Substitutions in a minibinder against a bacterial DUF5615 protein

The target was a bacterial DUF5615 domain-containing protein, and the sequence used may represent just one domain. Its binding site combined a hydrophobic patch with neighbouring polar and acidic residues, many of them in loops.

Target sequence: MELFIDECLSPSLAAELNATGFHVAQHPRDFGGLGDPDHVVLRRCVDNNLVIVTQNARDFRALVATEEIHPGLIILPVAGKARSKELVEQAIAFLHTLGDPMMVMINSVLEITSNGSMRLYDLPVDD

The starting minibinder, 87 residues long: MNKKELEELEREMLEKVKDKPPSWRNAVERFFANARRKMKEEGSDYLGKGDKRKLVKEILAVVFPDFTDREELRNIFFFIVNELRKV

Predicted starting complex, target first:
Amino acid sequence: MELFIDECLSPSLAAELNATGFHVAQHPRDFGGLGDPDHVVLRRCVDNNLVIVTQNARDFRALVATEEIHPGLIILPVAGKARSKELVEQAIAFLHTLGDPMMVMINSVLEITSNGSMRLYDLPVDD
Amino acid sequence: MNKKELEELEREMLEKVKDKPPSWRNAVERFFANARRKMKEEGSDYLGKGDKRKLVKEILAVVFPDFTDREELRNIFFFIVNELRKV
Repeated sequence: MELFIDECLSPSLAAELNATGFHVAQHPRDFGGLGDPDHVVLRRCVDNNLVIVTQNARDFRALVATEEIHPGLIILPVAGKARSKELVEQAIAFLHTLGDPMMVMINSVLEITSNGSMRLYDLPVDD
Repeated sequence: MNKKELEELEREMLEKVKDKPPSWRNAVERFFANARRKMKEEGSDYLGKGDKRKLVKEILAVVFPDFTDREELRNIFFFIVNELRKV
């Protein structure tokens, strides 16, 4: 998958995902994007087809809902670095059961609880 | 997007895939046939933001009813998505 790891998550999460050879992950520390406002982050992800990974559900759900077509949003629980990596990999494995993860995530939100339960839905929901 | 804009977008996309295997042209044509079908069913000469979102979600079911190479399928899918995002 191609992922943007929000600045509130560890940069090592992106590094470890990249090290697998199966993902491309970006973190703001790696390209000088620390402190960027959320709308700048959104624009980067939309323009580059990056799925956003964050713990900030409220702000990022509101942001992606303003986009006509967005690459998708993965919401992690508050957890340590190792657990967060485990949950991201479980989320990607779940998405593979539905199809190509990047195609499945278009205009979608995947919420993950600390126990690994997952909820996938469209945003906005009203059509 | 009105009917004229839709026709122009289809023409541009068909030109961009003219050197690709026939599956690319077929996919573009099927995508726009579905878009026109929705306009006709709704009695509308216009596609709004909600319509584009529905069309994107329907791409796999409508555009690719036949089995194709998975990499080719993904490439065609994102070609359509990326062109829709520009308009």

The patch comprised target Ile69, Met102, Met103 and Ile106, bordered by Asn49 and the acidic Glu68, Asp100, Asp122 and Asp126. The binder faced it with its third and fourth helices. All structures and outcomes here came from computational prediction, and none was measured. Each step altered the incumbent, meaning the best design so far, and was compared with it.

The first step, N82D, replaced a fourth-helix asparagine that hydrogen-bonded to target Asn49. The prediction was no gain and no loss, so the starting design remained the incumbent. Binder Asp82 kept the hydrogen bond, suggesting that either an amide or a carboxylate could serve there.

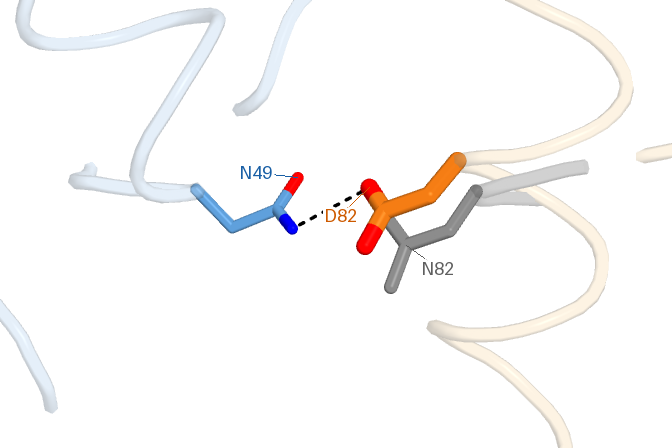
N82D beside target Asn49, with the old side chain in gray, the new one in orange and the target residue in blue. Throughout, dashed lines are the polar contacts of just the one model drawn; the text goes by what most predictions agree on, which may be fewer bonds.

K49S/G50K altered the third helix, where Lys49 rested against target Glu68 and Gly50 had no lasting contact. The change was predicted to help binding and was carried forward. Binder Ser49 stayed against Glu68 and added a hydrogen bond to it, while Lys50 reached target Asp126. Elsewhere, binder Arg74 stopped packing against target Asp100. A short hydroxyl side chain and a relocated positive charge plausibly suited this acidic edge, though neither was tested alone.

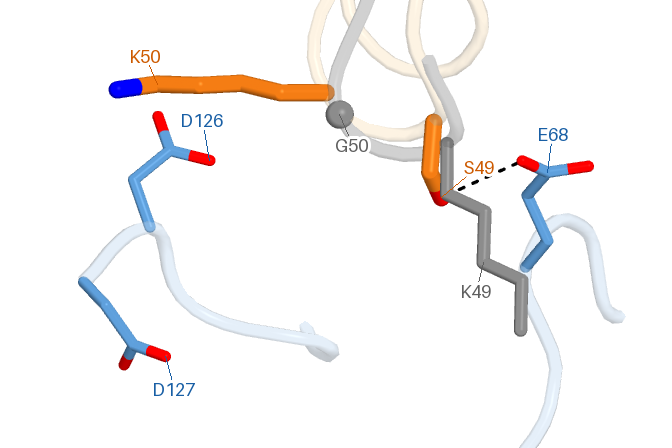
K49S/G50K with target Glu68, Asp126 and Asp127.

L60P replaced a third-helix leucine that lay against target Met103. Binding was expected to be far stronger than the incumbent's, and this variant took its place. Binder Pro60 still touched Met103, and Phe64 in the following loop joined it as Leu73 drew away. Proline usually disrupts helices, so it may have reshaped the backbone here to fit better around the methionine.

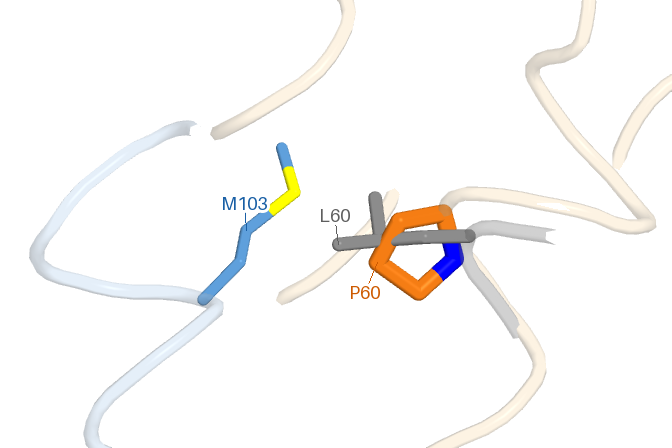
L60P beside target Met103.

L73K changed a fourth-helix leucine that now only grazed target Met103. The variant was predicted to bind about as strongly and was not kept. Binder Lys73 also just brushed the methionine, so the position was probably peripheral enough to tolerate a charge.

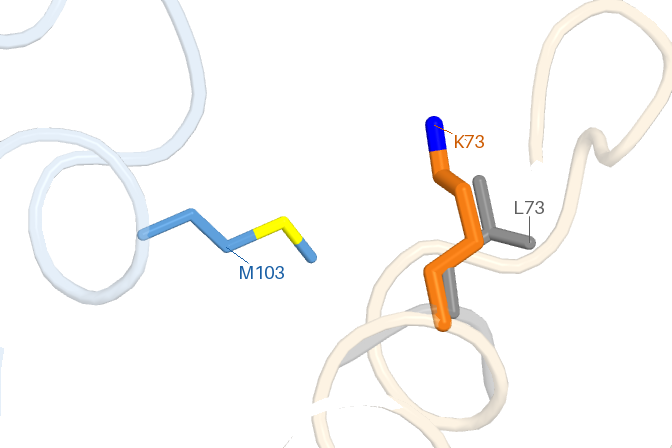
L73K beside target Met103.

F78Q/R85A replaced two large fourth-helix residues. Phe78 packed against target Asn49, Met102 and Ile106. Arg85 lay against target Val46 and Ile69 and hydrogen-bonded to their backbones and to Asn49. The variant was dropped, with far worse predicted binding. Binder Gln78 touched and hydrogen-bonded to Asn49 but lost the hydrophobic partners, and Ala85 hardly reached Ile69. The loss of aromatic packing, of the arginine's bonds or of both could explain the result.

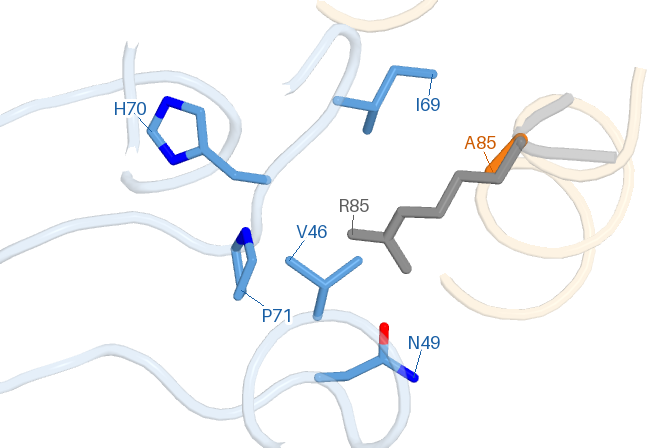
R85A with target Val46, Asn49, Ile69, His70 and Pro71.

S44L/R70E changed a loop serine and a fourth-helix arginine, neither in sustained contact with the target. The change helped computed binding, and the variant became the incumbent. Neither new residue engaged the target, although binder Arg53 gained a hydrogen bond to the backbone of target Glu68 and packing against Asn107. The effect may have been indirect, as contacts at the substituted positions did not explain it.

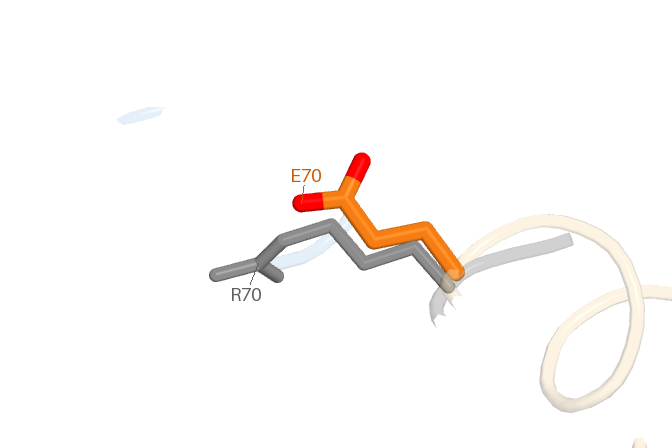
R70E, with no target residue near enough to draw.

N26K replaced a second-helix asparagine that lay outside the interface. Expected binding was on par with that of the incumbent, which stayed. Binder Lys26 found no target partner either, probably explaining the lack of effect.

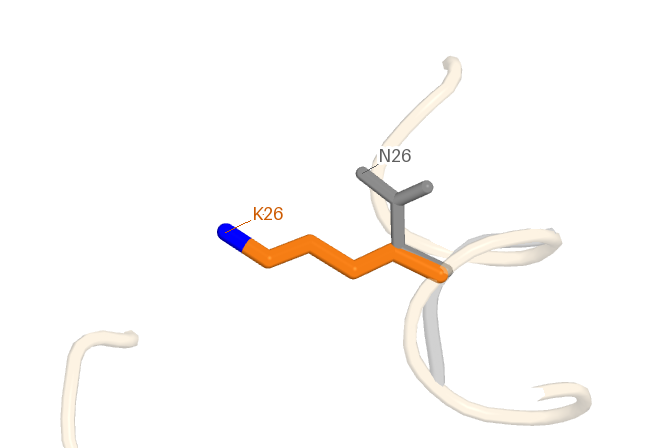
N26K, with no target residue within drawing range.

R53S/K57F removed two positive charges from the third helix. Arg53 hydrogen-bonded to the backbone of target Glu68, lay against Asn107 and Pro124, and formed a salt bridge with Asp126. Lys57 hydrogen-bonded to target Ser108 and the backbones of Val104 and Ile106. The variant was predicted to bind far less strongly and was discarded. Binder Ser53 hydrogen-bonded to Asn107, but Phe57 held no steady contact. Binder Phe64 also left target Met103, while binder Lys50 gained a salt bridge to target Asp127. Phenylalanine's inability to donate side-chain hydrogen bonds was a likely cost, though position 53 may have contributed.

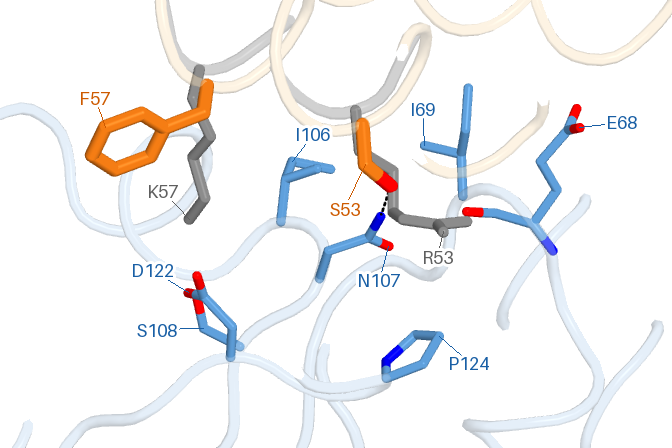
R53S/K57F with target Glu68, Ile106, Asn107, Ser108 and Pro124.

V56I/K57R changed the same lysine, bonded to target Val104, Ile106 and Ser108, and the adjacent valine, which touched Ile106. With neither gain nor loss predicted, the incumbent stood. Binder Arg57 preserved the hydrogen bonds and added a salt bridge to target Asp122, while binder Ile56 shifted to target Ile69. Binder Lys50 paired with target Asp127, and binder Pro60 lost target Met103. Arginine appeared to be an adequate substitute donor, but the extra salt bridges brought no evident net benefit.

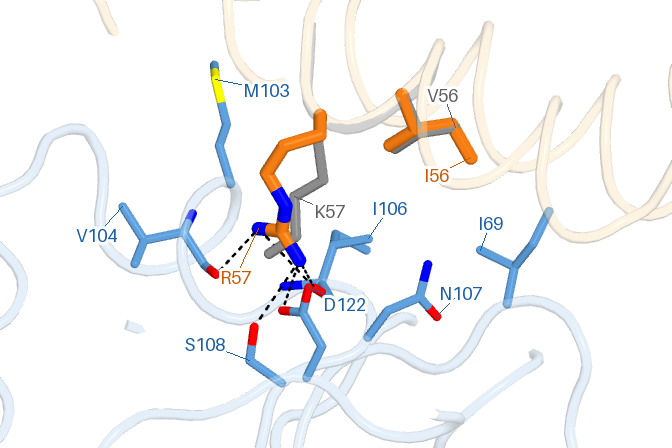
V56I/K57R with target Ile69, Val104, Ile106, Ser108 and Asp122.

K52R/R53Y replaced third-helix Lys52, which packed against target Glu68 and formed a salt bridge with it, and binder Arg53, which touched target Glu68, Asn107, Pro124 and Asp126. The change badly hurt modelled binding and was set aside. Binder Arg52 kept the salt bridge without the packing, Tyr53 touched only Asn107, and Lys50 came away from Asp126. A bulky, uncharged ring may have fitted this acidic edge poorly, but its effect could not be separated from that of K52R.

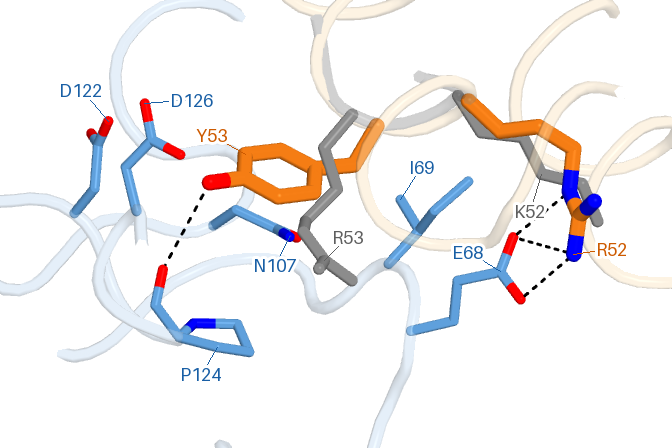
K52R/R53Y with target Glu68, Asn107, Pro124 and Asp126.

V56L enlarged the third-helix valine that sat against target Ile106. Binding was expected to match the incumbent's, and the substitution was not adopted. Binder Leu56 moved to target Ile69, while target Ile106 gained packing from binder Lys57 and Val81 and lost it from Phe78. This looked like an even trade of hydrophobic contacts.

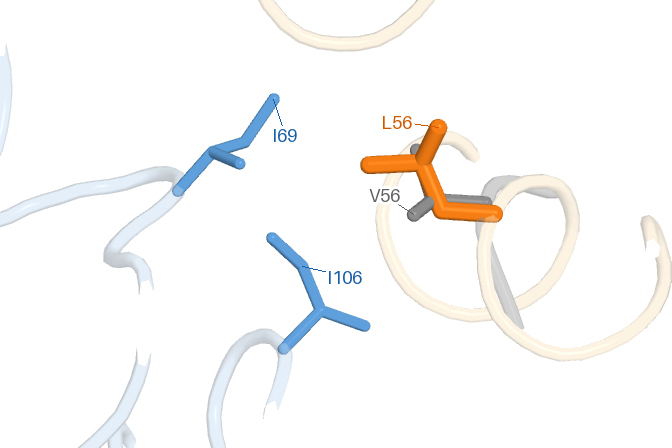
V56L with target Ile69 and Ile106.

R53V/L73V put valine in place of both the arginine spanning target Glu68, Asn107, Pro124 and Asp126 and the leucine grazing target Met103. The variant was predicted to bind about as strongly, leaving the incumbent in place. Binder Val53 touched only Asn107, and Val73 settled against Met103 as Phe64 withdrew. Binder Lys50 exchanged target Asp126 for a salt bridge with Asp127. The arginine therefore seemed replaceable in this setting, although Val73 may have offset a loss.

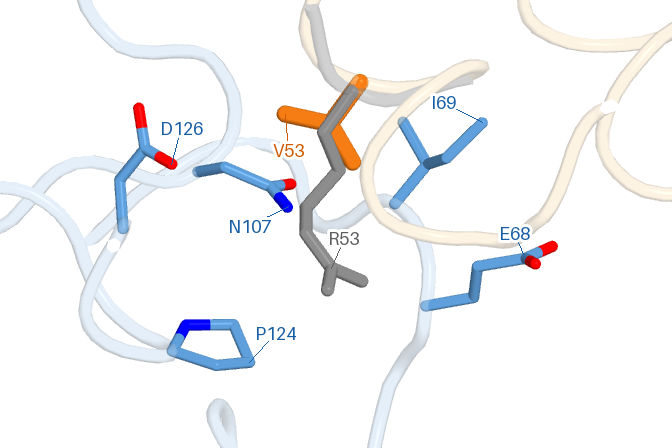
R53V with target Glu68, Ile69, Asn107, Pro124 and Asp126.

L73D/F78D put aspartates into the fourth helix, where Leu73 skimmed target Met103 and Phe78 contacted target Asn49, Met102 and Ile106. The variant was dropped because its predicted binding was worse. Binder Asp73 remained marginal, and Asp78 retained only Asn49. Binder Arg53 and Lys57 lost some bonding to the target backbone, while binder Phe67 picked up target Asp100 and Met103. A short carboxylate probably covered the hydrophobic patch poorly, though neither aspartate was tested separately.

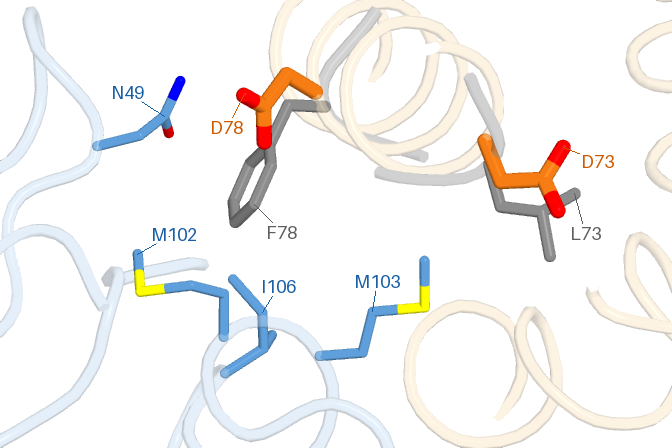
L73D/F78D with target Asn49, Met102, Met103 and Ile106.

K52E reversed the charge of the lysine that lay against target Glu68 in a salt bridge. The change hurt predicted binding and was not retained. Binder Glu52 made no stable contact, binder Arg53 lost its hold on target Glu68 and Asn107, and binder Lys57 lost its bond to target Val104. Repulsion between the glutamates probably loosened this stretch of the third helix.

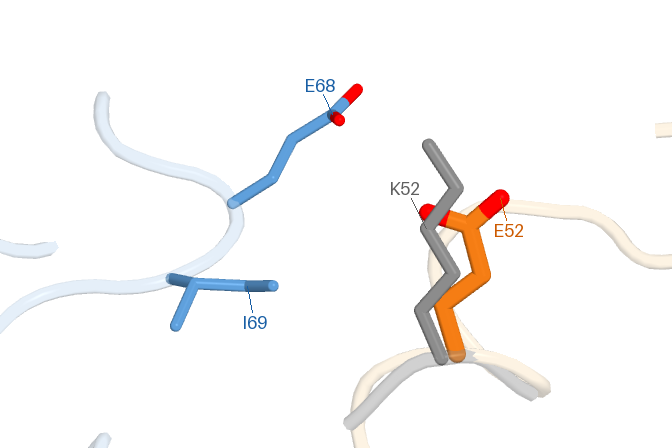
K52E with target Glu68 and Ile69.

F77V/N82G shortened two fourth-helix residues: Phe77, which rested on target Met103 and Ile106, and Asn82, which hydrogen-bonded to target Asn49. Binding was expected to be far weaker than the incumbent's, so the variant was rejected. Binder Val77 reached Met103 but not Ile106, and Gly82 lost Asn49. Contacts also shifted elsewhere, with binder Phe64 leaving Met103 and Arg74 meeting it. Reduced hydrophobic coverage, the missing hydrogen bond and glycine's tendency to destabilize helices were all plausible causes.

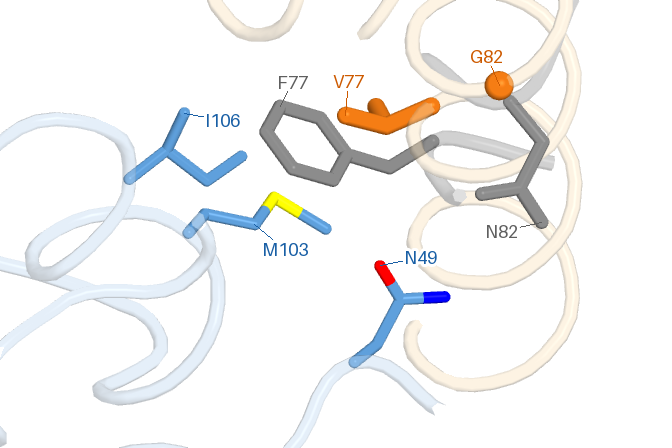
F77V/N82G with target Asn49, Met103 and Ile106.

F77I/F78L replaced the adjacent phenylalanines that together covered target Asn49, Met102, Met103 and Ile106. The variant was modelled as binding far less strongly and was not carried forward. Binder Ile77 and Leu78 both touched Met103, and Leu78 kept Asn49, but neither reached Met102 or Ile106. Binder Pro60 and Phe64 also lost Met103. Hydrophobicity alone seemed insufficient, with the size or shape of at least one ring likely to matter.

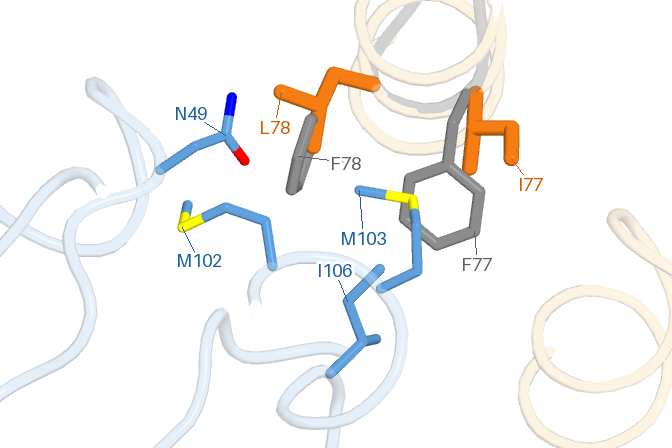
F77I/F78L with target Asn49, Met102, Met103 and Ile106.

K57F/F77E changed the lysine bonded to target Val104, Ile106 and Ser108 and the phenylalanine lying on target Met103 and Ile106. The variant was dropped, with predicted binding far worse. Its placement on the target was too uncertain to assign new contacts. Removing a hydrogen-bond donor while putting a charge against the hydrophobic patch may have disrupted the hold of both helices.

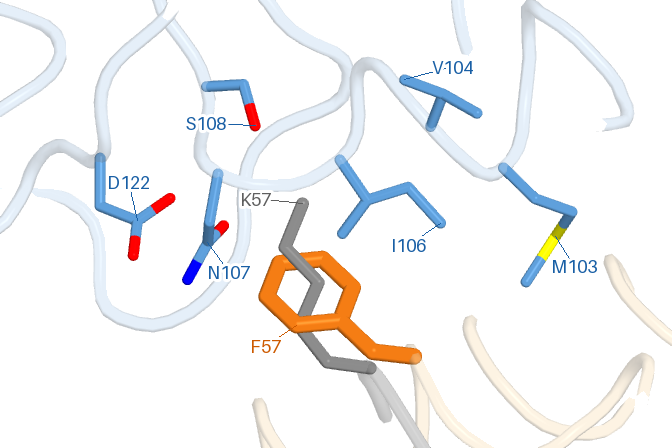
K57F with target Met103, Val104, Ile106, Asn107, Ser108 and Asp122.

The best design overall carried S44L/K49S/G50K/L60P/R70E. Its predicted binding was far better than the starting design's, and its interface was modelled with confidence.

Its sequence: MNKKELEELEREMLEKVKDKPPSWRNAVERFFANARRKMKEEGLDYLGSKDKRKLVKEIPAVVFPDFTDEEELRNIFFFIVNELRKV

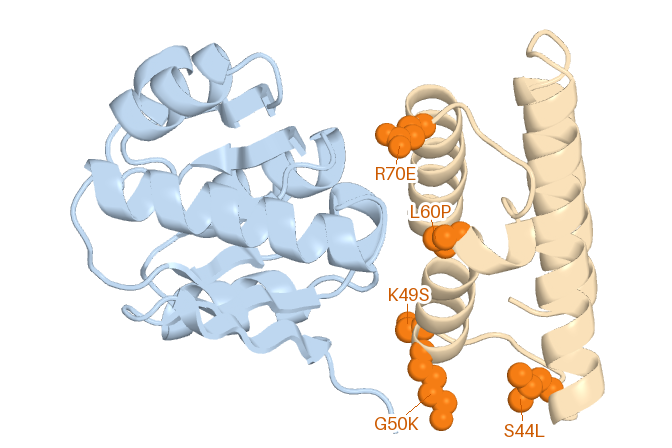
The whole final complex, with the target in pale blue, the binder in pale orange and side chains that differ from the start as orange spheres.

Taken together, the predictions favored a binder that covered target Met102, Met103 and Ile106 with phenylalanines at positions 77 and 78. They strongly favored proline at binder position 60, which came with Phe64 packing against Met103. Around this core, they favored lysine at 52 facing target Glu68, and lysine or arginine at 57 donating hydrogen bonds to target Ser108 and the nearby backbone. Binder Ser49 and Lys50 helped as a pair at the acidic edge, as did Leu44 and Glu70 away from the interface. Binder Arg85 reached target Val46, Asn49 and Ile69, though its contribution was never isolated, and either asparagine or aspartate served at 82.

The predictions left room for variation at binder positions 26 and 73 and among aliphatic residues at 56. Position 53 accepted valine in one pairing, whereas pairings with serine or tyrosine fared much worse. They argued against a negative charge at 52 and against combinations that shrank or charged the aromatic pair, put phenylalanine at 57, or stripped the polar side chain from 82 or 85.